# Designing a minibinder against bacterial ADP-ribosylation/crystallin J1

Target sequence: MAPPIYKNQNNTTVLYRPVGQKELDLIQESGYTTFPARLPHQPIFYPVLNEEYAIQIARDWNTKDKASGYVGYVTRFQVKSDFLQRYTVQTVGGLQHQEYWIPAEDLDNFNTHIVGKIEVIAEFRNEE

Starting binder, 71 residues: QFLSDEEFIKKMEEVPIQLGKLKKELKEIMKKGRSAYIEAFKKLNEFMQKNGIYGIPPNKMDKIFELIEWN

The two are predicted to dock like this:
């Protein structure tokens, strides 16, 4: 059974993104309003639909990843649902592993459709 | 269970014929330029699932492309 997609009454969709320390620092510098631009060799921005999937990545992958600073954070944010209609949900691995594949060139526009603040809802380090 | 980069590379290299076919398919897909990334990523994800390779999460597909050194 596919994990539920949470939508609120303001026609927004809740999405998640596991991030490392450097990306979180940039999110903080934005005032928790935007995700940073992708590096030149990173053609896709990957927000995920399932909180448990984001937790799995942050806890089990980011904490072992040098580029992440060996720490994983789970971010949660809302984006206008009508904007998301231009993209399709990708199912990767199992049915519970749903994400959008947002072209890097679209990220600035994607950021303008984020509603409210990007929230940090979990933090993982190896000792945990 | 996620693998380190080195373990992931080694696992991919244990299926050299299948990896060779994948690289050829990706090279053909990418002839369309940047507009083909979604199609290429779908092929790569399908390959990893078919071969039971879960070392790097699929939402890090750009990292996976980097590691397999396709041309």
């Amino acid at each position: 059974m596919a994990p539920p997609i949470y939508k609120n009454q303001n026609n927004t969709t809740v999405l998640y993104r596991p991030v490392g320390q450097k990306e979180l620092d940039l999110i903080q510098e934005s005032g928790y309003t935007t995700f940073p631009a992708r590096l030149p060799h990173q053609p896709i921005f990957y927000p995920v639909l399932n909180e448990e999937y984001a937790i799995q990545i942050a806890r089990d992958w980011n904490t072992k990843d040098k580029a992440s600073g060996y720490v994983g954070y789970v971010t949660r944010f809302q984006v206008k649902s009508d904007f998301l209609q231009r993209y399709t949900v990708q199912t990767v691995g199992g049915l519970q592993h749903q994400e959008y594949w947002i072209p890097a060139e679209d990220l600035d526009n994607f950021n303008t459709h984020i509603v409210g603040k990007i929230e940090v809802i979990a933090e993982f380090r190896n000792e945990e | 269970q996620f693998l380190s980069d080195e373990e992931f590379i080694k696992k991919m290299e244990e299926v050299p014929i299948q990896l060779g076919k994948l690289k050829k398919e990706l090279k053909e897909i990418m002839k369309k330029g940047r507009s083909a990334y979604i199609e290429a990523f779908k092929k790569l994800n399908e390959f990893m699932q078919k071969n039971g390779i879960y070392g790097i999460p699929p939402n890090k597909m750009d990292k996976i492309f980097e590691l397999i050194e396709w041309n």

All structures and changes in binding described here are a computer model's predictions, not measurements.

## Helix 3 and the approach to helix 4

The K42F mutant ranks lower than the starting design, our first baseline. In helix 3, binder Lys42 only grazes target Gln90 and Trp101. A rigid aromatic ring may fit this edge less well than a flexible, charged chain, but the mutant has no reliable docked structure to confirm this.

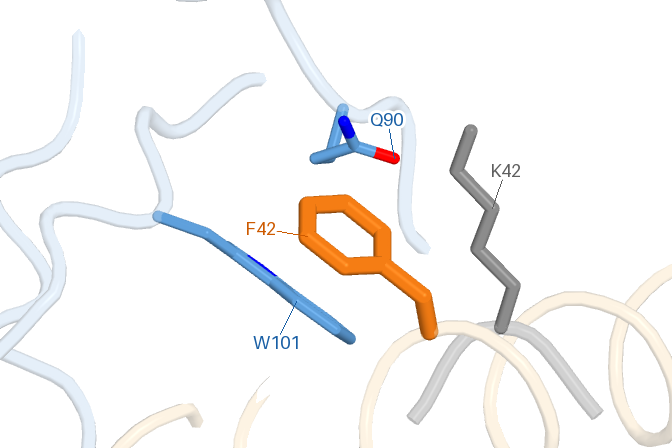
K42F beside target Gln90 and Trp101, with the old side chain gray, the new one orange and target residues blue. Each close-up shows one of several predicted models, with close polar atoms joined by dashes; the text counts only contacts that most of the models share.

For Q49L/P58N/K60I, the predicted effect is strongly negative. Binder Gln49 originally brushes target Thr91, Val92 and Gly93, binder Pro58 lightly touches target Tyr46, and binder Lys60 has no lasting partner. The mutant cannot be placed confidently, and these sparse contacts do not explain why.

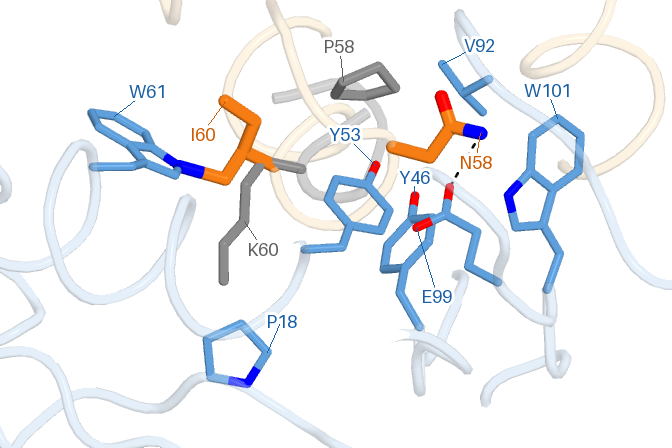
P58N and K60I, with target residues including Tyr46, Tyr53 and Trp61.

I56K/D62N also ranks far lower. The binder's loop residue Ile56 makes no stable target contact, while Asp62 in helix 4 rests against target Gln42. Both substitutions make the binder more positive, but with no dependable pose, the cause remains open.

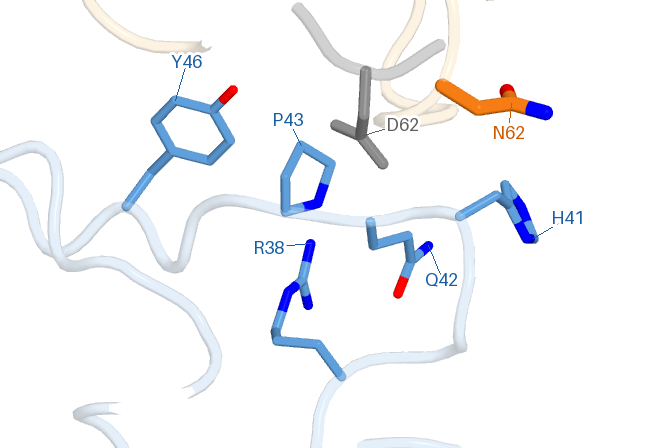
D62N laid onto the baseline pose, near target Arg38, His41 and Gln42.

## The surface around target Ile44, Trp101 and Trp61

F41W leaves the ranking essentially unchanged. Binder Phe41, in helix 3, lies against target Ile44, Tyr46 and Trp101. Tryptophan keeps Ile44 and Trp101 but loses Tyr46, so the larger ring seems to offer no advantage.

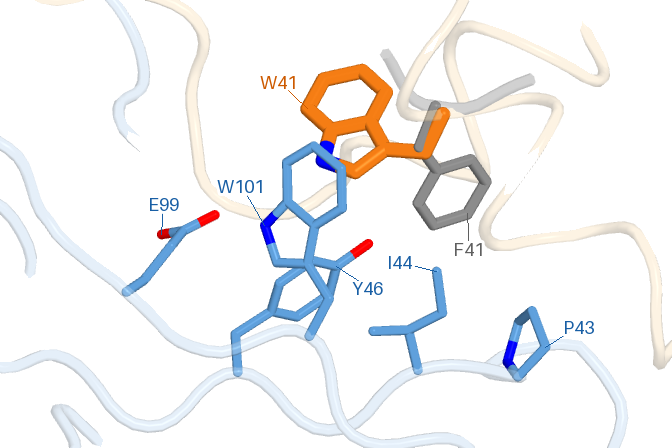
F41W among target Ile44, Tyr46 and Trp101.

F41Q/N59D/K60L ranks higher and becomes the baseline. Binder Gln41 retains the packing on target Ile44 and Trp101, though not Tyr46. In helix 4, binder Asp59 meets target Trp61 where asparagine had no steady partner, despite lying near the like-charged target Asp65. Binder position 60 still makes no lasting contact, while binder Asp62 gains a salt bridge to target Arg38. Better seating of helix 4 may contribute, but no substitution can be credited alone.

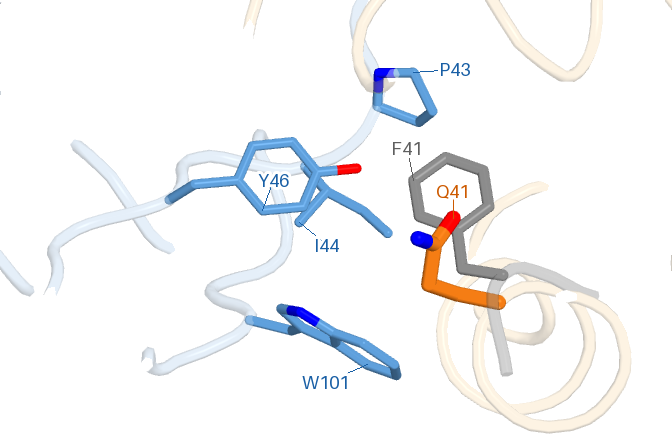
F41Q with target Pro43, Ile44, Tyr46 and Trp101.

The predicted effect of R34M/I38F/Q49L is large and negative. In the baseline, binder Arg34 rests on target Pro43, binder Ile38 fits against target Ile44, Trp101 and Pro103, and binder Gln49 hydrogen-bonds to the backbone of target Thr91. Phenylalanine could crowd that nonpolar patch, and leucine's side chain cannot hydrogen-bond, but no trustworthy pose emerges to test either idea.

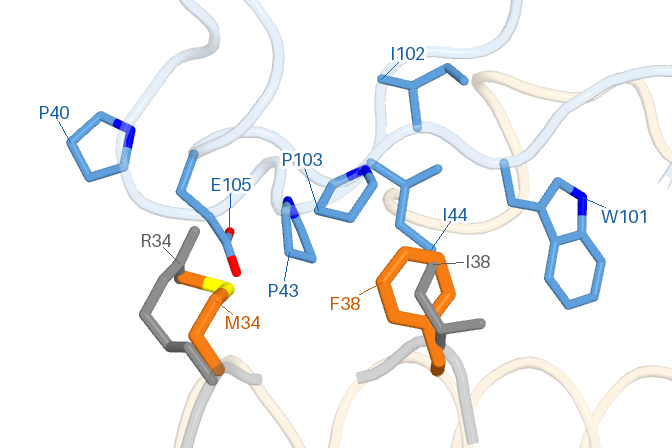
I38F and R34M near target Pro43, Ile44, Trp101 and Pro103.

With F2I/Q41I, the design ranks lower. Phe2, in the binder's N-terminal loop, covers target Gln56, Ile57, Asp60 and Trp61; isoleucine reaches only Gln56 and Trp61. Binder Ile41 keeps glutamine's partners, and binder Asp59 trades its proximity to target Asp65 for a salt bridge with target Arg38. Losing the broad ring is a plausible cause, though it is not tested separately.

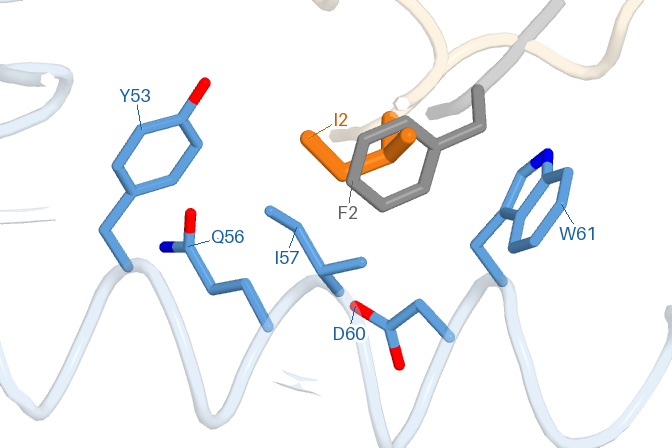
F2I against target Gln56, Ile57, Asp60 and Trp61.

Y37A has a positive predicted effect and is carried forward. In helix 3, binder Tyr37 leans on target Pro43, whereas alanine contacts target Ile44. The binder's Leu3 backbone gains a hydrogen bond to target Trp61, and binder Arg34 meets target Glu105. Against this, binder Gln49 loses its hydrogen bond and binder Asp5 approaches the like-charged target Asp65. Removing bulk probably lets the helix settle more comfortably.

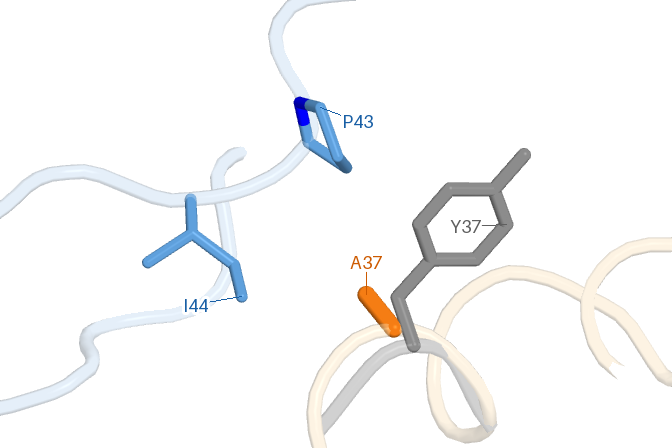
Y37A beside target Pro43 and Ile44.

## Helix 4 and neighboring positions

The predicted effect of D62A is neutral, so the baseline keeps aspartate. Alanine still touches target Gln42 but gives up the salt bridge to target Arg38. The binder shifts, losing its Leu3 hydrogen bond, while binder Asp59 takes over the pairing with Arg38 and binder Pro58 and Met61 reach target Trp61 and Pro43, respectively. These gains may offset the losses.

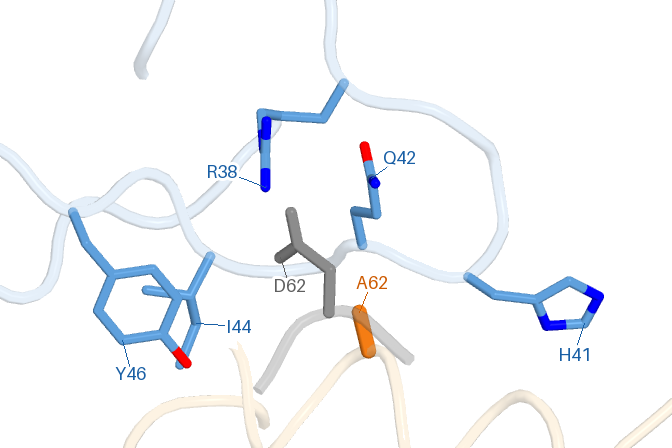
D62A near target Arg38, His41 and Gln42.

N45Q/M48L, in helix 3, ranks higher and is the next baseline. Binder position 45 lies against target Trp101 before and after, and binder position 48 has no persistent target contact in either form. Glutamine generally suits helices better than asparagine, but the contacts themselves do not explain the gain.

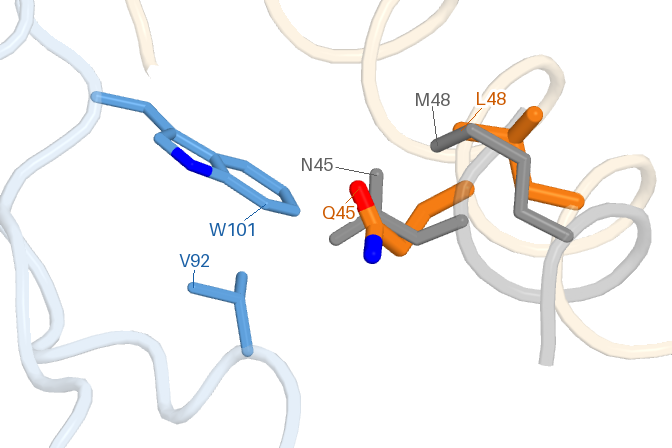
N45Q and M48L with target Val92 and Trp101.

On its own, M61T has a strongly negative predicted effect. Binder Met61 packs against target Tyr46, and threonine replaces this with a hydrogen bond. Binder Gln41 also loses the contact it has by now made with Tyr46, and binder Asp59 loses a hydrogen bond to target Asn62. New contacts from binder Arg34 and Ile38 do not compensate. The tyrosine ring appears to prefer a long nonpolar neighbor to a short polar one.

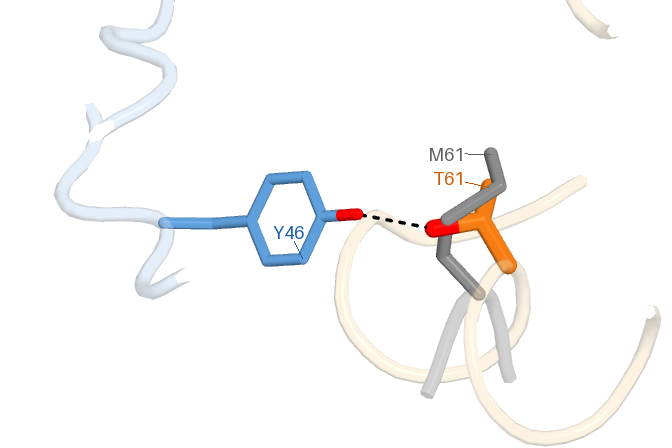
M61T beside target Tyr46.

D5R/F65Q ranks much lower. In helix 1, arginine removes binder Asp5's like-charge pairing with target Asp65 and lies on target Trp61. In helix 4, binder Phe65 had packed on target Pro43, but glutamine merely skims target His41. The pose moves, and binder Phe2 leaves target Ile57 and Asp60. Lost packing may outweigh any electrostatic relief.

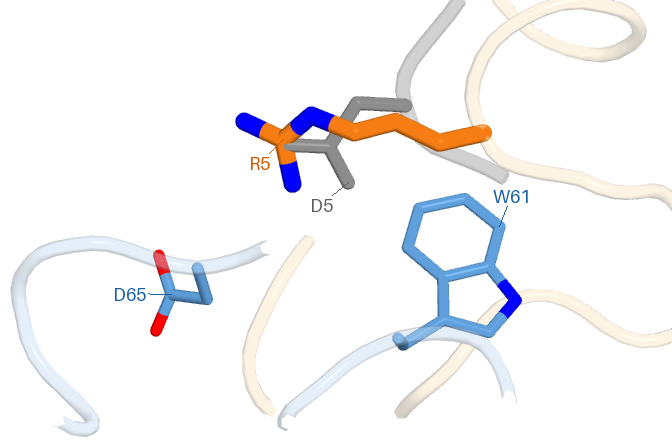
D5R with target Trp61 and Asp65, the old binder laid onto the new pose.

For D59Y/F65Y, the predicted effect is sharply negative. In this baseline, binder Asp59 forms a salt bridge with target Arg17 and a hydrogen bond with target Asn62, although target Glu23 and Asp65 are close. Tyrosine keeps only the packing on target Trp61, and binder Leu3 loses its hydrogen bond. Since binder Tyr65 preserves the contact with target Pro43, position 59 is the likelier cause.

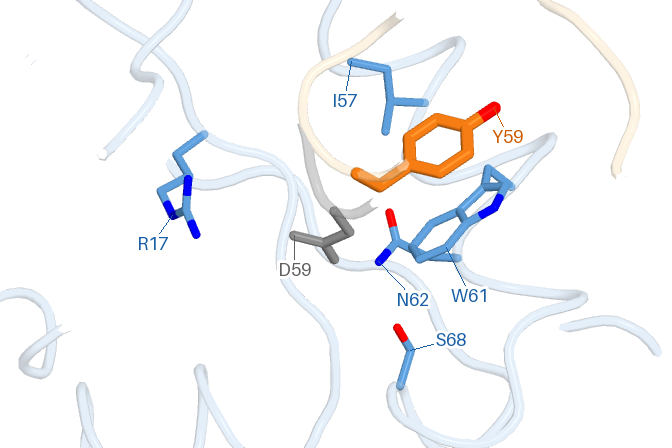
D59Y among target Arg17, Trp61 and Asn62.

P58F/D62L falls far lower in the ranking and yields no convincing pose. It replaces binder Pro58, which sits on target Tyr46, and binder Asp62, which pairs with target Arg38. Because D62A was tolerated, the lost charge alone is an unlikely explanation; added bulk or loss of the proline may matter more.

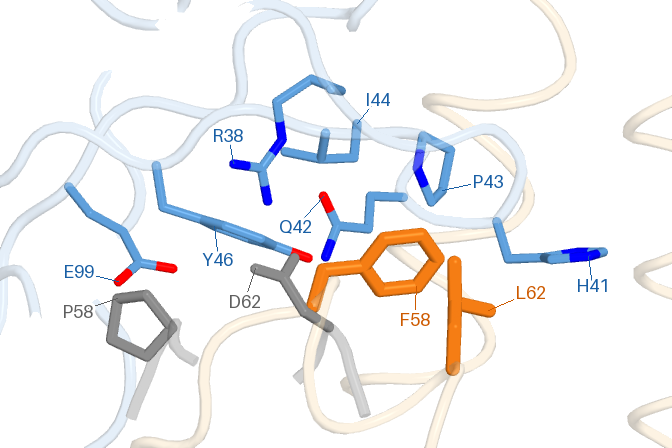
P58F and D62L laid onto the baseline pose, near target Arg38, Gln42 and Tyr46.

## The two ends of helix 4 and outlying sites

Q18E/W70L ranks higher, and both substitutions join the baseline. Binder position 18, in helix 2, stays without a steady partner. At the end of helix 4, binder Leu70 packs on target His41, where tryptophan made no lasting contact, and binder Asp59 no longer sits close to target Asp65. The smaller side chain may fit this edge better, although Glu18 could also contribute.

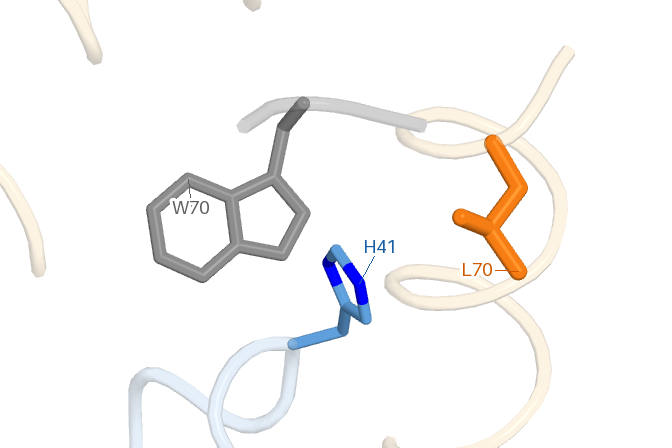
W70L beside target His41, the old binder laid onto the new pose.

The predicted effect of R34Y/P58M is heavily negative. Binder Tyr34 packs on target Glu105, which arginine only grazed, and binder Met58 adds target Pro18 and Ile57 to proline's contact with Tyr46. Yet binder Asp59 loses target Arg17 and again nears target Asp65, while binder Phe2 and Ala37 lose target Tyr53 and Pro103, respectively. The extra local packing seems to disturb the wider fit.

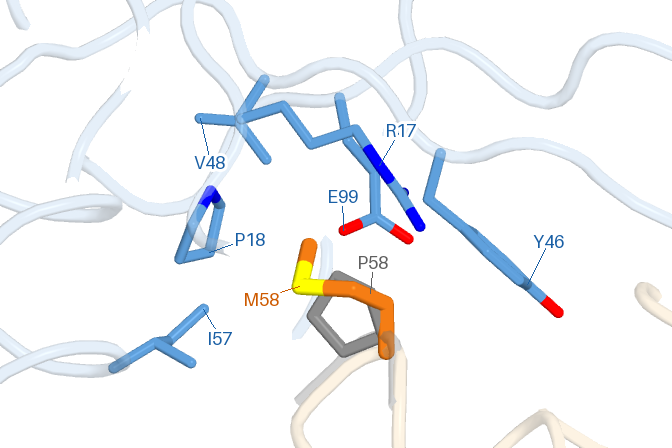
P58M among target Arg17, Pro18, Tyr46 and Ile57.

## What the target asks of a binder

The best design combines Q18E/Y37A/F41Q/N45Q/M48L/N59D/K60L/W70L. It ranks far higher than the start, with a confidently predicted interface.

Final sequence: QFLSDEEFIKKMEEVPIELGKLKKELKEIMKKGRSAAIEAQKKLQEFLQKNGIYGIPPDLMDKIFELIELN

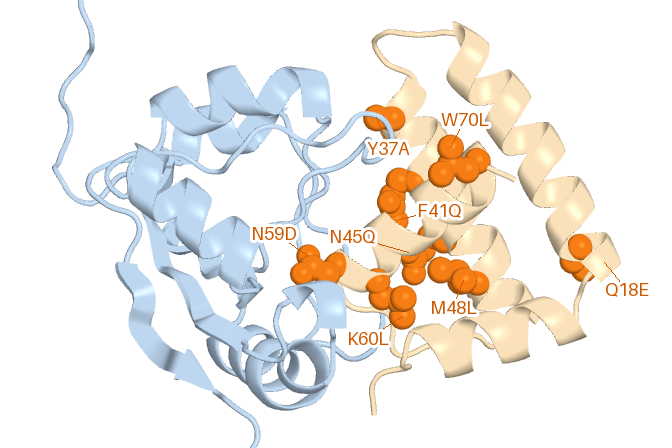
The final complex, with the target pale blue, the binder pale orange and side chains that differ from the start as orange spheres.

The predictions favor a small residue at binder position 37, with Ile38, Gln41 and Gln45 covering the target surface around Pro43, Ile44, Trp101 and Pro103. Binder position 41 need not be aromatic. Long, nonpolar binder Met61 suits target Tyr46. With less direct evidence, the predictions also favor binder Phe2 across the target helix bearing Trp61, binder Phe65 on target Pro43, and binder Leu70 on target His41.

An acid at binder position 59 appears to suit target Arg17 and Asn62, whereas binder Asp62's salt bridge to target Arg38 is dispensable when removed alone.

In the binder, the predictions discourage tyrosine at 37, phenylalanine at 42 and threonine at 61. Pro58 is also best kept: every mutant replacing it ranks far lower, although each carries other substitutions too.